Target, the S-adenosylmethionine decarboxylase core from Bacteria, possibly one domain of the full protein: MATSTYPPETFWGMASAIDIYDCTPEIIRDADAIRRFVVELCDLIEMKRFGKTQVIHFGEDEKVAGFSMTQLIETSLISGHFANLTNTVYLDVFSCKPYPPETVRQFAQHFFGGISSRLNVTYRH
Binder, a nanobody (VHH) of 113 residues, as it stands at the start: QVQLVESGGGLVQPGRSLRLSCAASGYTISKSAMAWYRQAPGKQRELVASILSSGRTSYADSVKGRFTISRDNGKNTVYLQMNSLKPEDTAVYYCNVMAKDYWGQGTQVTVSS

Modelled complex:
């Protein structure tokens, strides 16, 4: 009986955590810009949005104050927090449909005007 | 049977222009986000320009104002117009369907002073 192997990178889904530093303050404090980012990201990775993009400002604790965003996608979700104090964007992109995480990191960094960024990818089984 | 074929690369002097083409076959590009990436020796492949299915474009900061991505759906072809080329633009340029694992073979661009 001939042996078979699964592809080396078989997984159920993937989640990217992207931290973007020194972002343009006017962009990360603009709810309409954040909504536009979600539309453009979903077009780029060919994922269909489900429902409206929620963008809500939380300001009680100044250390972490800023917009939070959530967007359901048909098999996934996107979320983020846009920290006012540090001009840092924290994004999570989770999908059971594969997408190119480095492409997402570069796109997001350029959209929000970040000087640098970090990417951590987790594969779900 | 999907094929992306890049062309238009070459050796040019700084400040000159090149136009890259990416002809697709076996895949219709009109409904997909398309991109140009580049990879210089010893560096990671980086996104240079993208064009969404809506027609909206995006560019790496290092090329804004100098490079223009466009698409001709009738010819099933994506273009990258590269003006004011710099030695730092030297790389292999790849065409890509952004949401999928479809890549061309690449075309070499060398900007030499």
């Amino acid at each position: 009986m001939a042996t078979s192997t699964y592809p080396p990178e078989t997984f159920w889904g993937m989640a990217s955590a992207i931290d973007i530093y020194d972002c343009t303050p006017e962009i990360i404090r603009d709810a309409d810009a954040i909504r536009r980012f979600v539309v453009e990201l979903c077009d780029l990775i060919e994922m269909k949005r489900f429902g409206k993009t929620q963008v809500i400002h939380f300001g009680e604790d100044e250390k972490v104050a800023g917009f939070s965003m959530t967007q359901l996608i048909e098999t996934s979700l996107i979320s983020g927090h846009f920290a006012n104090l540090t001009n840092t964007v924290y994004l999570d992109v989770f999908s059971c449909k594969p997408y190119p995480p480095e492409t997402v990191r570069q796109f997001a960094q350029h959209f929000f005007g970040g000087i640098s960024s970090r990417l951590n990818v987790t594969y779900r089984h | 049977q999907v094929q992306l074929v890049e062309s238009g690369g070459g050796l040019v002097q700084p400040g000159r222009s090149l136009r890259l083409s990416c002809a697709a076959s076996g895949y219709t590009i009109s409904k997909s986000a398309m991109a140009w990436y580049r990879q210089a020796p010893g560096k990671q492949r980086e996104l240079v320009a993208s064009i969404l299915s809506s027609g909206r474009t995006s560019y790496a900061d290092s090329v804004k104002g100098r490079f223009t991505i466009s698409r001709d759906n009738g010819k099933n072809t994506v273009y990258l117009q590269m003006n004011s080329l710099k030695p730092e633009d030297t790389a292999v340029y790849y065409c890509n369907v952004m949401a999928k694992d479809y890549w061309g073979q690449g075309t070499q661009v060398t900007v030499s002073s």

Residues are numbered sequentially along each chain. Every structure and every verdict below is computed; nothing here has been measured in a laboratory.

The site on the target combines helix residues (Glu40, Asp43, Leu44, Ile45, Glu102, Thr103, Arg105, Gln106, Phe107, His110) with loop residues (Glu46, Pro98, Tyr99, Pro100). Greasy patches around Leu44 and Phe107 lie among acidic residues. In the starting model, the binder's CDR1 places Ala33 against target Leu44 and hydrogen-bonds Ser32 to Glu46. In CDR2, Leu52 rests on Glu40, Asp43 and Leu44, Ser53 hydrogen-bonds to Asp43 through both backbone and side chain, and Arg56 forms a salt bridge with Glu40 while sitting near the like-charged Arg36. In CDR3, Met98 covers Leu44 and Thr103, and Ala99 meets Ile45 and Glu46.

Each step below starts from the working design, the best version so far.

Would Ser32→Arg + Ala33→Leu + Ser53→His + Met98→Tyr make the binder better?
Prediction: Probably not; it looks worse. The working design stays as it was. Before the changes, Ser32 bonds to target Glu46, Ala33 and Met98 cover Leu44, and Ser53 holds Asp43. With them, the model no longer settles on a reliable placement, so there are no new contacts to read. All four replacements are bulkier than the originals, and crowding is a plausible reason, though the step cannot say which one matters.

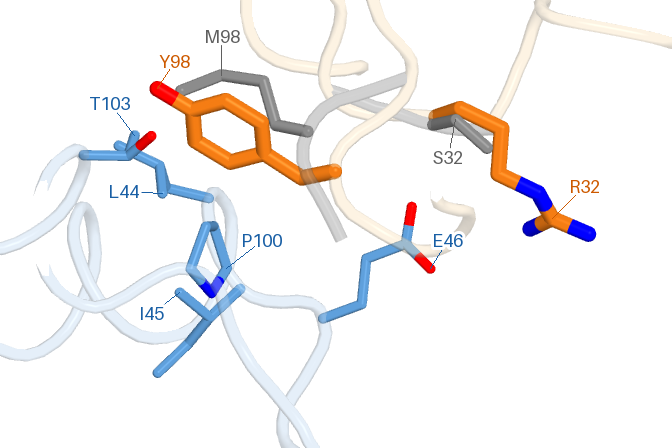
Met98→Tyr and Ser32→Arg near target residues Leu44, Ile45, Glu46, Pro100 and Thr103, with old side chains gray, new ones orange and the target blue, the variant being laid onto the earlier design's pose. These views use one predicted model apiece and draw its polar contacts as dashes; the description keeps to bonds found in a majority of the models.

Consider Asp101→Glu. Does it raise, lower, or preserve binding to the target?
Prediction: Raises it, by a large margin. The change is carried forward. Asp101, in CDR3, has no steady contact with the target. Glu101 hydrogen-bonds to Thr5 and Thr103 and lies against Tyr6 and Pro100. Elsewhere, the backbone of the binder's Arg45 gains a hydrogen bond to Gln106, and Leu47 now meets Phe107. The charge is the same and the side chain longer, so extra reach is the likely reason.

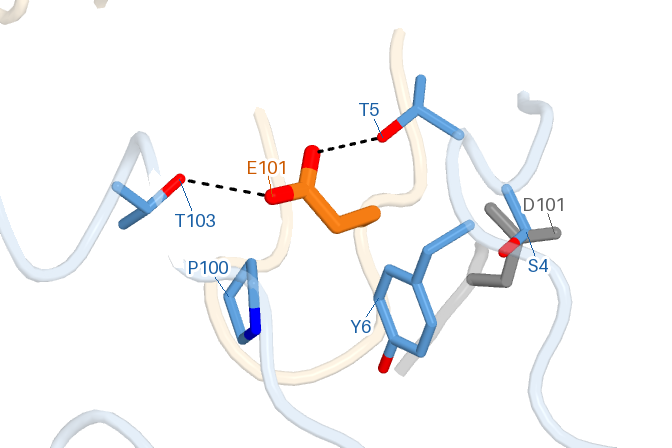
Asp101→Glu beside target residues Ser4, Thr5, Tyr6, Pro100 and Thr103.

Classify the effect of Tyr102→Phe on binding to the target as increased, decreased, or unchanged.
Prediction: Unchanged, or close to it. The working design keeps Tyr102. This CDR3 residue only grazes target Ala2 and Thr3, and Phe102 has no steady contact at all. The change removes a hydroxyl group, and since the tyrosine was doing so little here, there was probably little to lose.

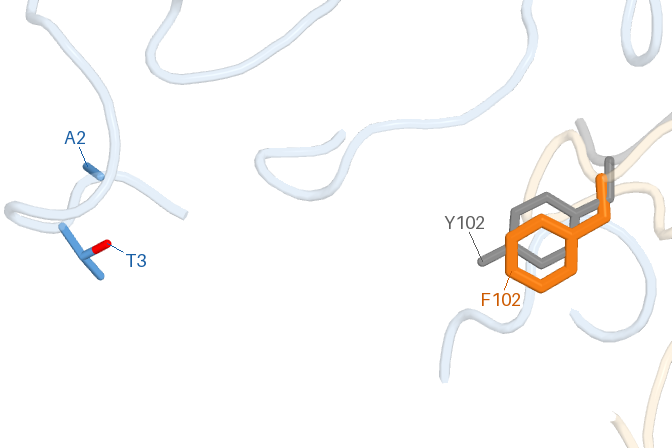
Tyr102→Phe near target residues Ala2 and Thr3.

Would Leu52→Asn + Tyr59→Arg make the binder better?
Prediction: Probably not; it looks far worse. Neither change is kept. Leu52, in CDR2, lies across target Glu40, Asp43 and Leu44, while Tyr59 merely brushes His110. The changed binder has no dependable modelled placement. Asparagine is polar and a poorer partner for Leu44 than leucine is, which may explain part of the loss, but the two changes were made together and their shares are unknown.

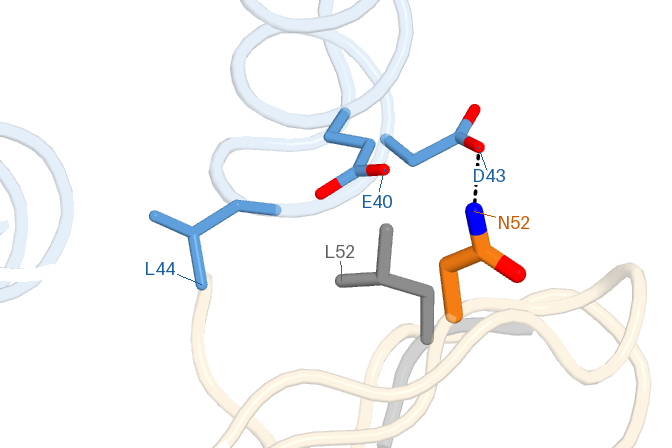
Leu52→Asn near target residues Glu40, Asp43 and Leu44.

Consider Ser53→Gly + Met98→Ile. Does it raise, lower, or preserve binding to the target?
Prediction: Raises it, by a large margin. Both changes are carried forward. Gly53 loses the side-chain hydrogen bond to target Asp43 but keeps the one made by its backbone. Ile98 covers the same two residues as Met98 did, Leu44 and Thr103. Around them, the binder's Tyr37 now touches Thr103 and Ser58 touches Phe107, while Glu101 gives up its hydrogen bond to Thr103. Isoleucine keeps the greasy character that suits Leu44, but the contacts do not show which change brings the gain.

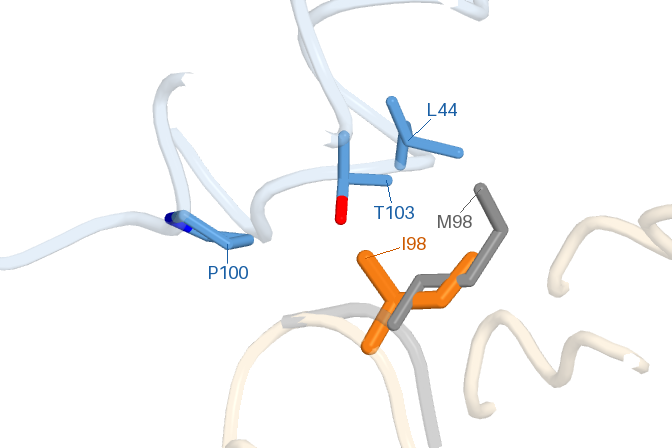
Met98→Ile near target residues Leu44, Pro100 and Thr103.

Classify the effect of Ser50→Trp + Arg56→Asn on binding to the target as increased, decreased, or unchanged.
Prediction: Unchanged, or nearly so. The working design keeps Ser50 and Arg56. Ser50 scarcely meets target Phe107, whereas Trp50 lies against both Phe107 and His110. In exchange, Asn56 only skims Glu40, where Arg56 had a salt bridge, although that arginine also sat near the like-charged Arg36. The backbone bond from Arg45 to Gln106 disappears, as do Leu47's contacts with Phe107 and His110. The new aromatic contact may simply be offset by these losses.

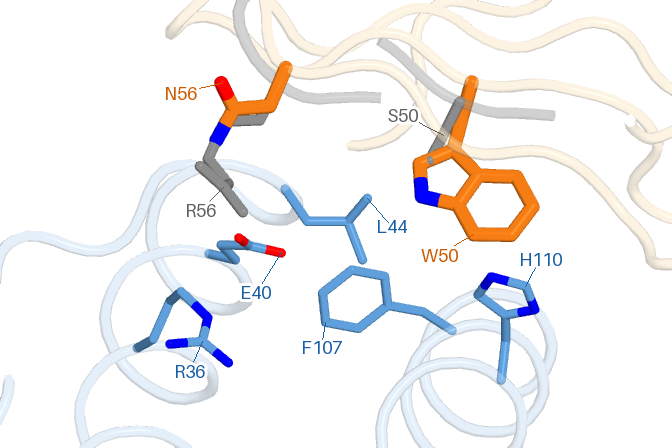
Ser50→Trp and Arg56→Asn near target residues Arg36, Glu40, Leu44, Phe107 and His110.

Would Ala33→Met + Ser50→Ala + Gly53→Arg + Tyr59→Phe make the binder better?
Prediction: Probably not; it looks far worse. The working design is untouched. Ala33 sits on target Leu44, and Gly53 holds Asp43 through its backbone; Ser50 and Tyr59 contribute only light touches to Phe107 and His110. None of the replacements can be placed with confidence. Methionine and arginine are much larger than the alanine and glycine they replace, so lack of room is a fair suspicion, but not one this step can test.

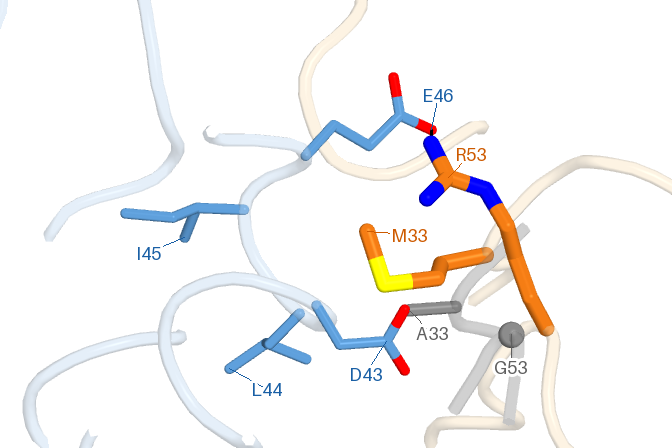
Ala33→Met and Gly53→Arg near target residues Asp43, Leu44, Ile45 and Glu46.

Consider Tyr27→Arg + Leu52→Arg + Ser54→His + Ile98→Tyr. Does it raise, lower, or preserve binding to the target?
Prediction: Lowers it, by a large margin. Nothing is carried forward. Tyr27 lightly touches target Glu46, Leu52 covers Glu40, Asp43 and Leu44, the backbone of Ser54 bonds to Asp43, and Ile98 covers Leu44 and Thr103. The variant has no trustworthy pose. Arginine's positive charge might seem welcome beside Glu40 and Asp43, yet it also puts a charge where leucine met Leu44, which may count against it. The four effects cannot be separated.

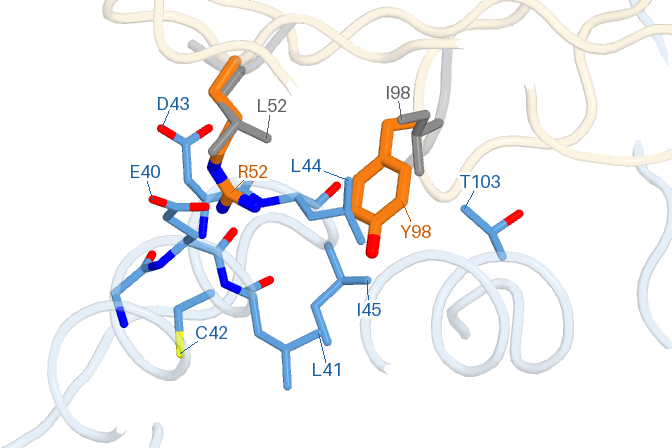
Ile98→Tyr and Leu52→Arg, laid onto the earlier design's pose, near target residues including Glu40, Asp43, Leu44 and Thr103.

Classify the effect of Ser50→Trp + Arg56→Asn + Ser58→Gly + Ile98→Ala on binding to the target as increased, decreased, or unchanged.
Prediction: Increased, plainly. All four changes are carried forward. Trp50 again covers target Phe107 and His110, and Asn56 again trades the salt bridge with Glu40 for a faint touch. Gly58 no longer reaches Phe107, and Ala98 keeps Leu44 but drops Thr103. Contacts from Tyr37 to Thr103, Leu47 to His110 and Glu101 to Thr5 also go. The first two changes made no clear difference as a pair, so the gain appears only once Ser58→Gly and Ile98→Ala join them. Perhaps the smaller side chains make room for the tryptophan; the contact list, which mostly shrinks, does not settle it.

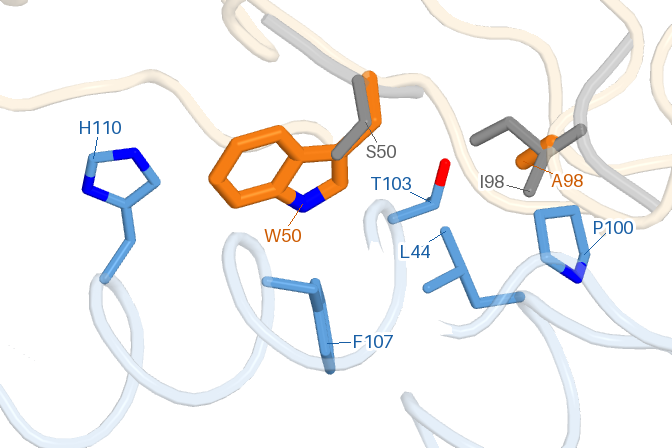
Ile98→Ala and Ser50→Trp near target residues Leu44, Pro100, Thr103, Phe107 and His110.

Would Ala99→Leu make the binder better?
Prediction: Probably not; it looks worse. The working design keeps Ala99. This CDR3 residue rests on target Ile45 and Glu46. Leu99 holds both and adds Tyr99 of the target, so the contacts alone do not explain the loss. Leucine is larger, and a tight fit at this spot is one possible reason.

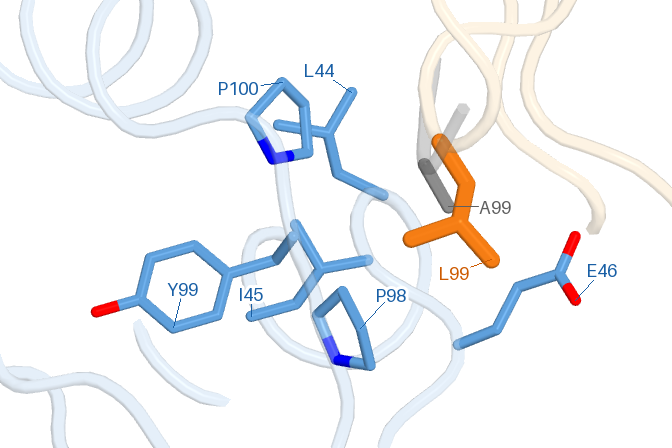
Ala99→Leu near target residues Leu44, Ile45, Glu46, Pro98, Tyr99 and Pro100.

Consider Tyr27→Phe + Ala33→Gly + Gly53→Ala + Ser54→Val. Does it raise, lower, or preserve binding to the target?
Prediction: Lowers it, by a large margin. All four original residues stay. In the working design, Tyr27 now hydrogen-bonds to target Glu46, Ala33 touches Leu44, and Gly53 and Ser54 each bond to Asp43 through their backbones. With the changes, the model offers no pose to rely on. Phenylalanine lacks the hydroxyl group of tyrosine and cannot replace its hydrogen bond to Glu46, which may be part of the cost.

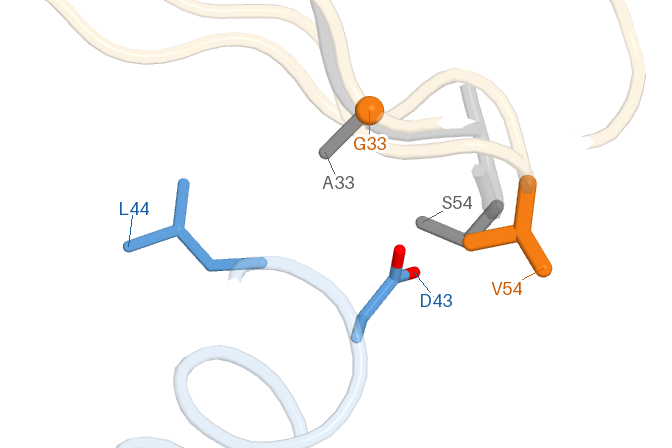
Ala33→Gly and Ser54→Val, laid onto the earlier design's pose, near target residues Asp43 and Leu44.

Classify the effect of Ala33→His + Trp50→Tyr + Leu52→Tyr + Gly53→Asn on binding to the target as increased, decreased, or unchanged.
Prediction: Decreased, by a large margin. The working design does not move. It has Ala33 on target Leu44, Trp50 on Phe107 and His110, Leu52 on Glu40, Asp43 and Leu44, and Gly53 bonded to Asp43. No replacement has a contact that can be trusted. Three of the four add bulk in neighbouring parts of the interface, which could disturb the fit, but no single change can be blamed.

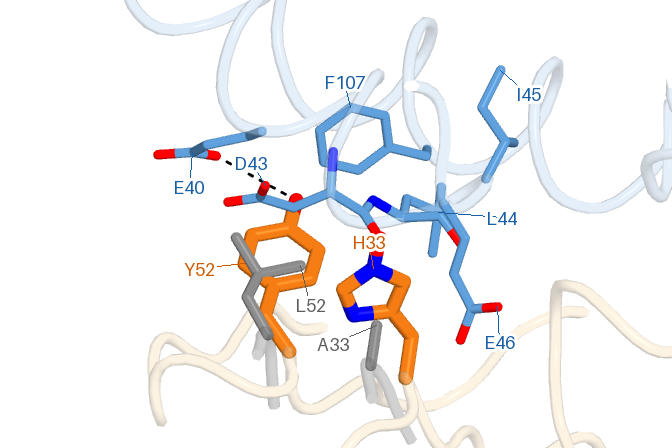
Leu52→Tyr and Ala33→His near target residues Glu40, Asp43, Leu44, Ile45, Glu46 and Phe107.

Would Ser32→Lys + Gly53→Ser + Ser54→Asp + Glu101→Asn make the binder better?
Prediction: Probably not; it looks far worse. None of the changes is kept. Here the contacts can be read, and some look attractive: Lys32 forms a salt bridge with target Glu46, and Ser53 adds a side-chain hydrogen bond to Asp43 beside its backbone one. Against that, Asp54 brings a negative charge close to Asp43, and Asn101 loses the contact that Glu101 makes with Pro100. Repulsion between the two aspartates is a likely contributor.

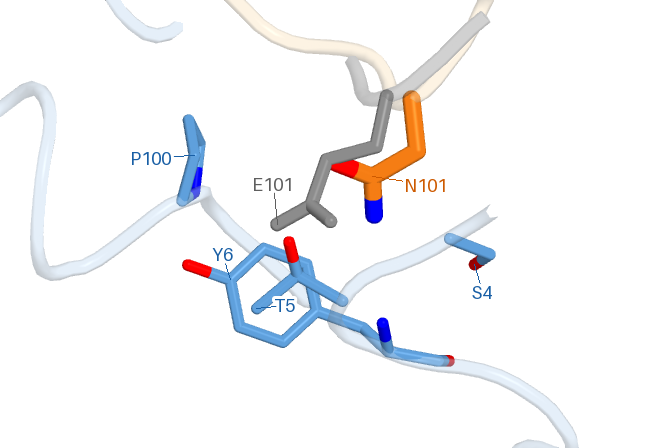
Glu101→Asn near target residues Ser4, Thr5, Tyr6 and Pro100.

Consider Tyr27→Phe + Ser32→Ala + Gly53→Asp + Glu101→Thr. Does it raise, lower, or preserve binding to the target?
Prediction: Lowers it, by a large margin. The working design stands. Its Tyr27 and Ser32 both hydrogen-bond to target Glu46, Gly53 bonds to Asp43 through its backbone, and Glu101 rests on Pro100. The variant has no reliable placement. Phenylalanine and alanine both lack the hydroxyl groups they replace, and Asp53 would add a negative charge in an acidic neighbourhood; either could hurt, and the step does not separate them.

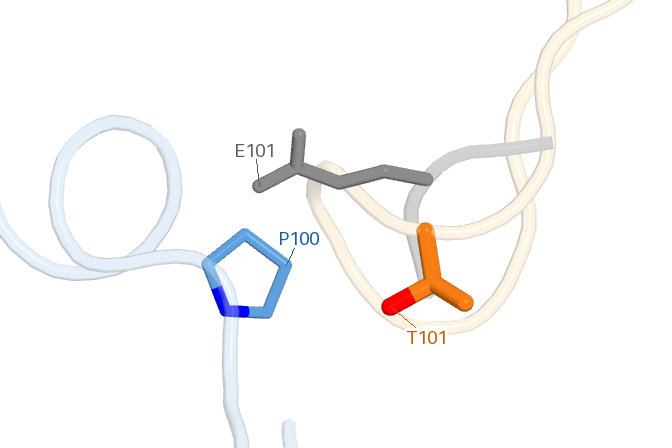
Glu101→Thr, laid onto the earlier design's pose, near target residue Pro100.

Classify the effect of Trp50→Ser on binding to the target as increased, decreased, or unchanged.
Prediction: Decreased, by a large margin. Trp50 stays. It covers target Phe107 and His110, while Ser50 just grazes Phe107. Three contacts appear elsewhere: Tyr37 with Thr103, the backbone of Leu47 with His110, and Asn56 with Glu40 through a hydrogen bond. They do not make up the difference. As this is a single change, the loss belongs to position 50, and the likely reason is the missing large aromatic surface.

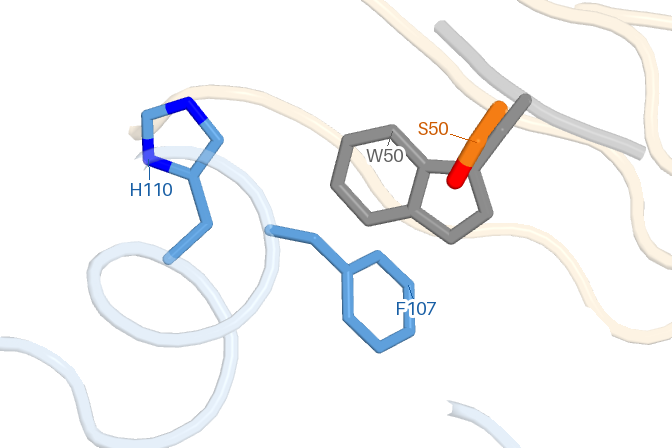
Trp50→Ser near target residues Phe107 and His110.

Would Ser32→Thr make the binder better?
Prediction: Probably not; it looks unchanged. The working design keeps Ser32. The hydrogen bond from Ser32 to target Glu46 gives way to a slight touch from Thr32. Threonine is also small and carries a hydroxyl group, so the swap is a mild one, and that single hydrogen bond seems to count for little by itself.

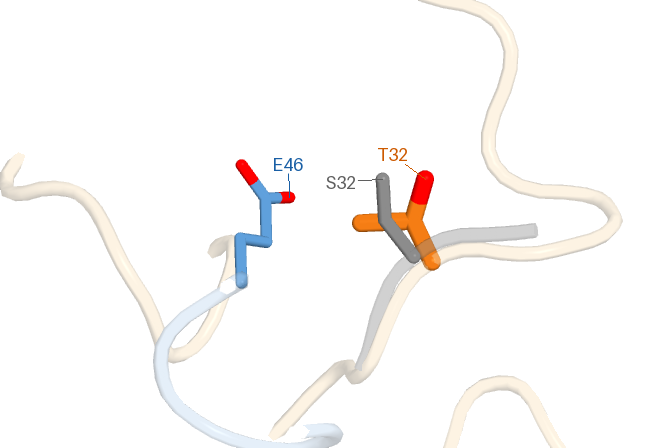
Ser32→Thr near target residue Glu46.

The best design overall is therefore the one carrying Ser50→Trp, Ser53→Gly, Arg56→Asn, Ser58→Gly, Met98→Ala and Asp101→Glu, predicted to bind far better than the start: QVQLVESGGGLVQPGRSLRLSCAASGYTISKSAMAWYRQAPGKQRELVAWILGSGNTGYADSVKGRFTISRDNGKNTVYLQMNSLKPEDTAVYYCNVAAKEYWGQGTQVTVSS

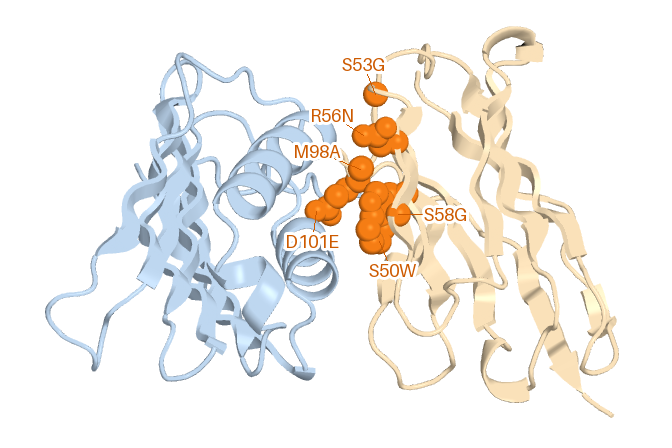
The whole final complex, with the target pale blue, the binder pale orange and the side chains that differ from the start as orange spheres.

What does this target want from a binder? The predictions favor a large aromatic at position 50, over target Phe107 and His110: in the finished design, serine there is much worse. They favor glutamate at 101, where the shorter aspartate was clearly weaker in the starting design; asparagine and threonine appear only in losing groups. Position 99 should stay small, since leucine alone does harm.

Other lessons are less certain because the changes came together. Leucine at 52 suits Leu44, and asparagine, arginine and tyrosine all sit in losing sets. Alanine at 33 looks right, with both larger residues and glycine failing in company. Glycine at 53 keeps the backbone bond to Asp43, and no set that replaces it succeeds. At 98, isoleucine and then alanine arrive with gains, while tyrosine appears only in losses. The salt bridge from Arg56 to Glu40 seems dispensable once Trp50 is present. Serine or threonine serves at 32, and tyrosine or phenylalanine at 102.

Above all, avoid adding negative charge near Asp43, putting bulk against Leu44, or changing several central contacts at once.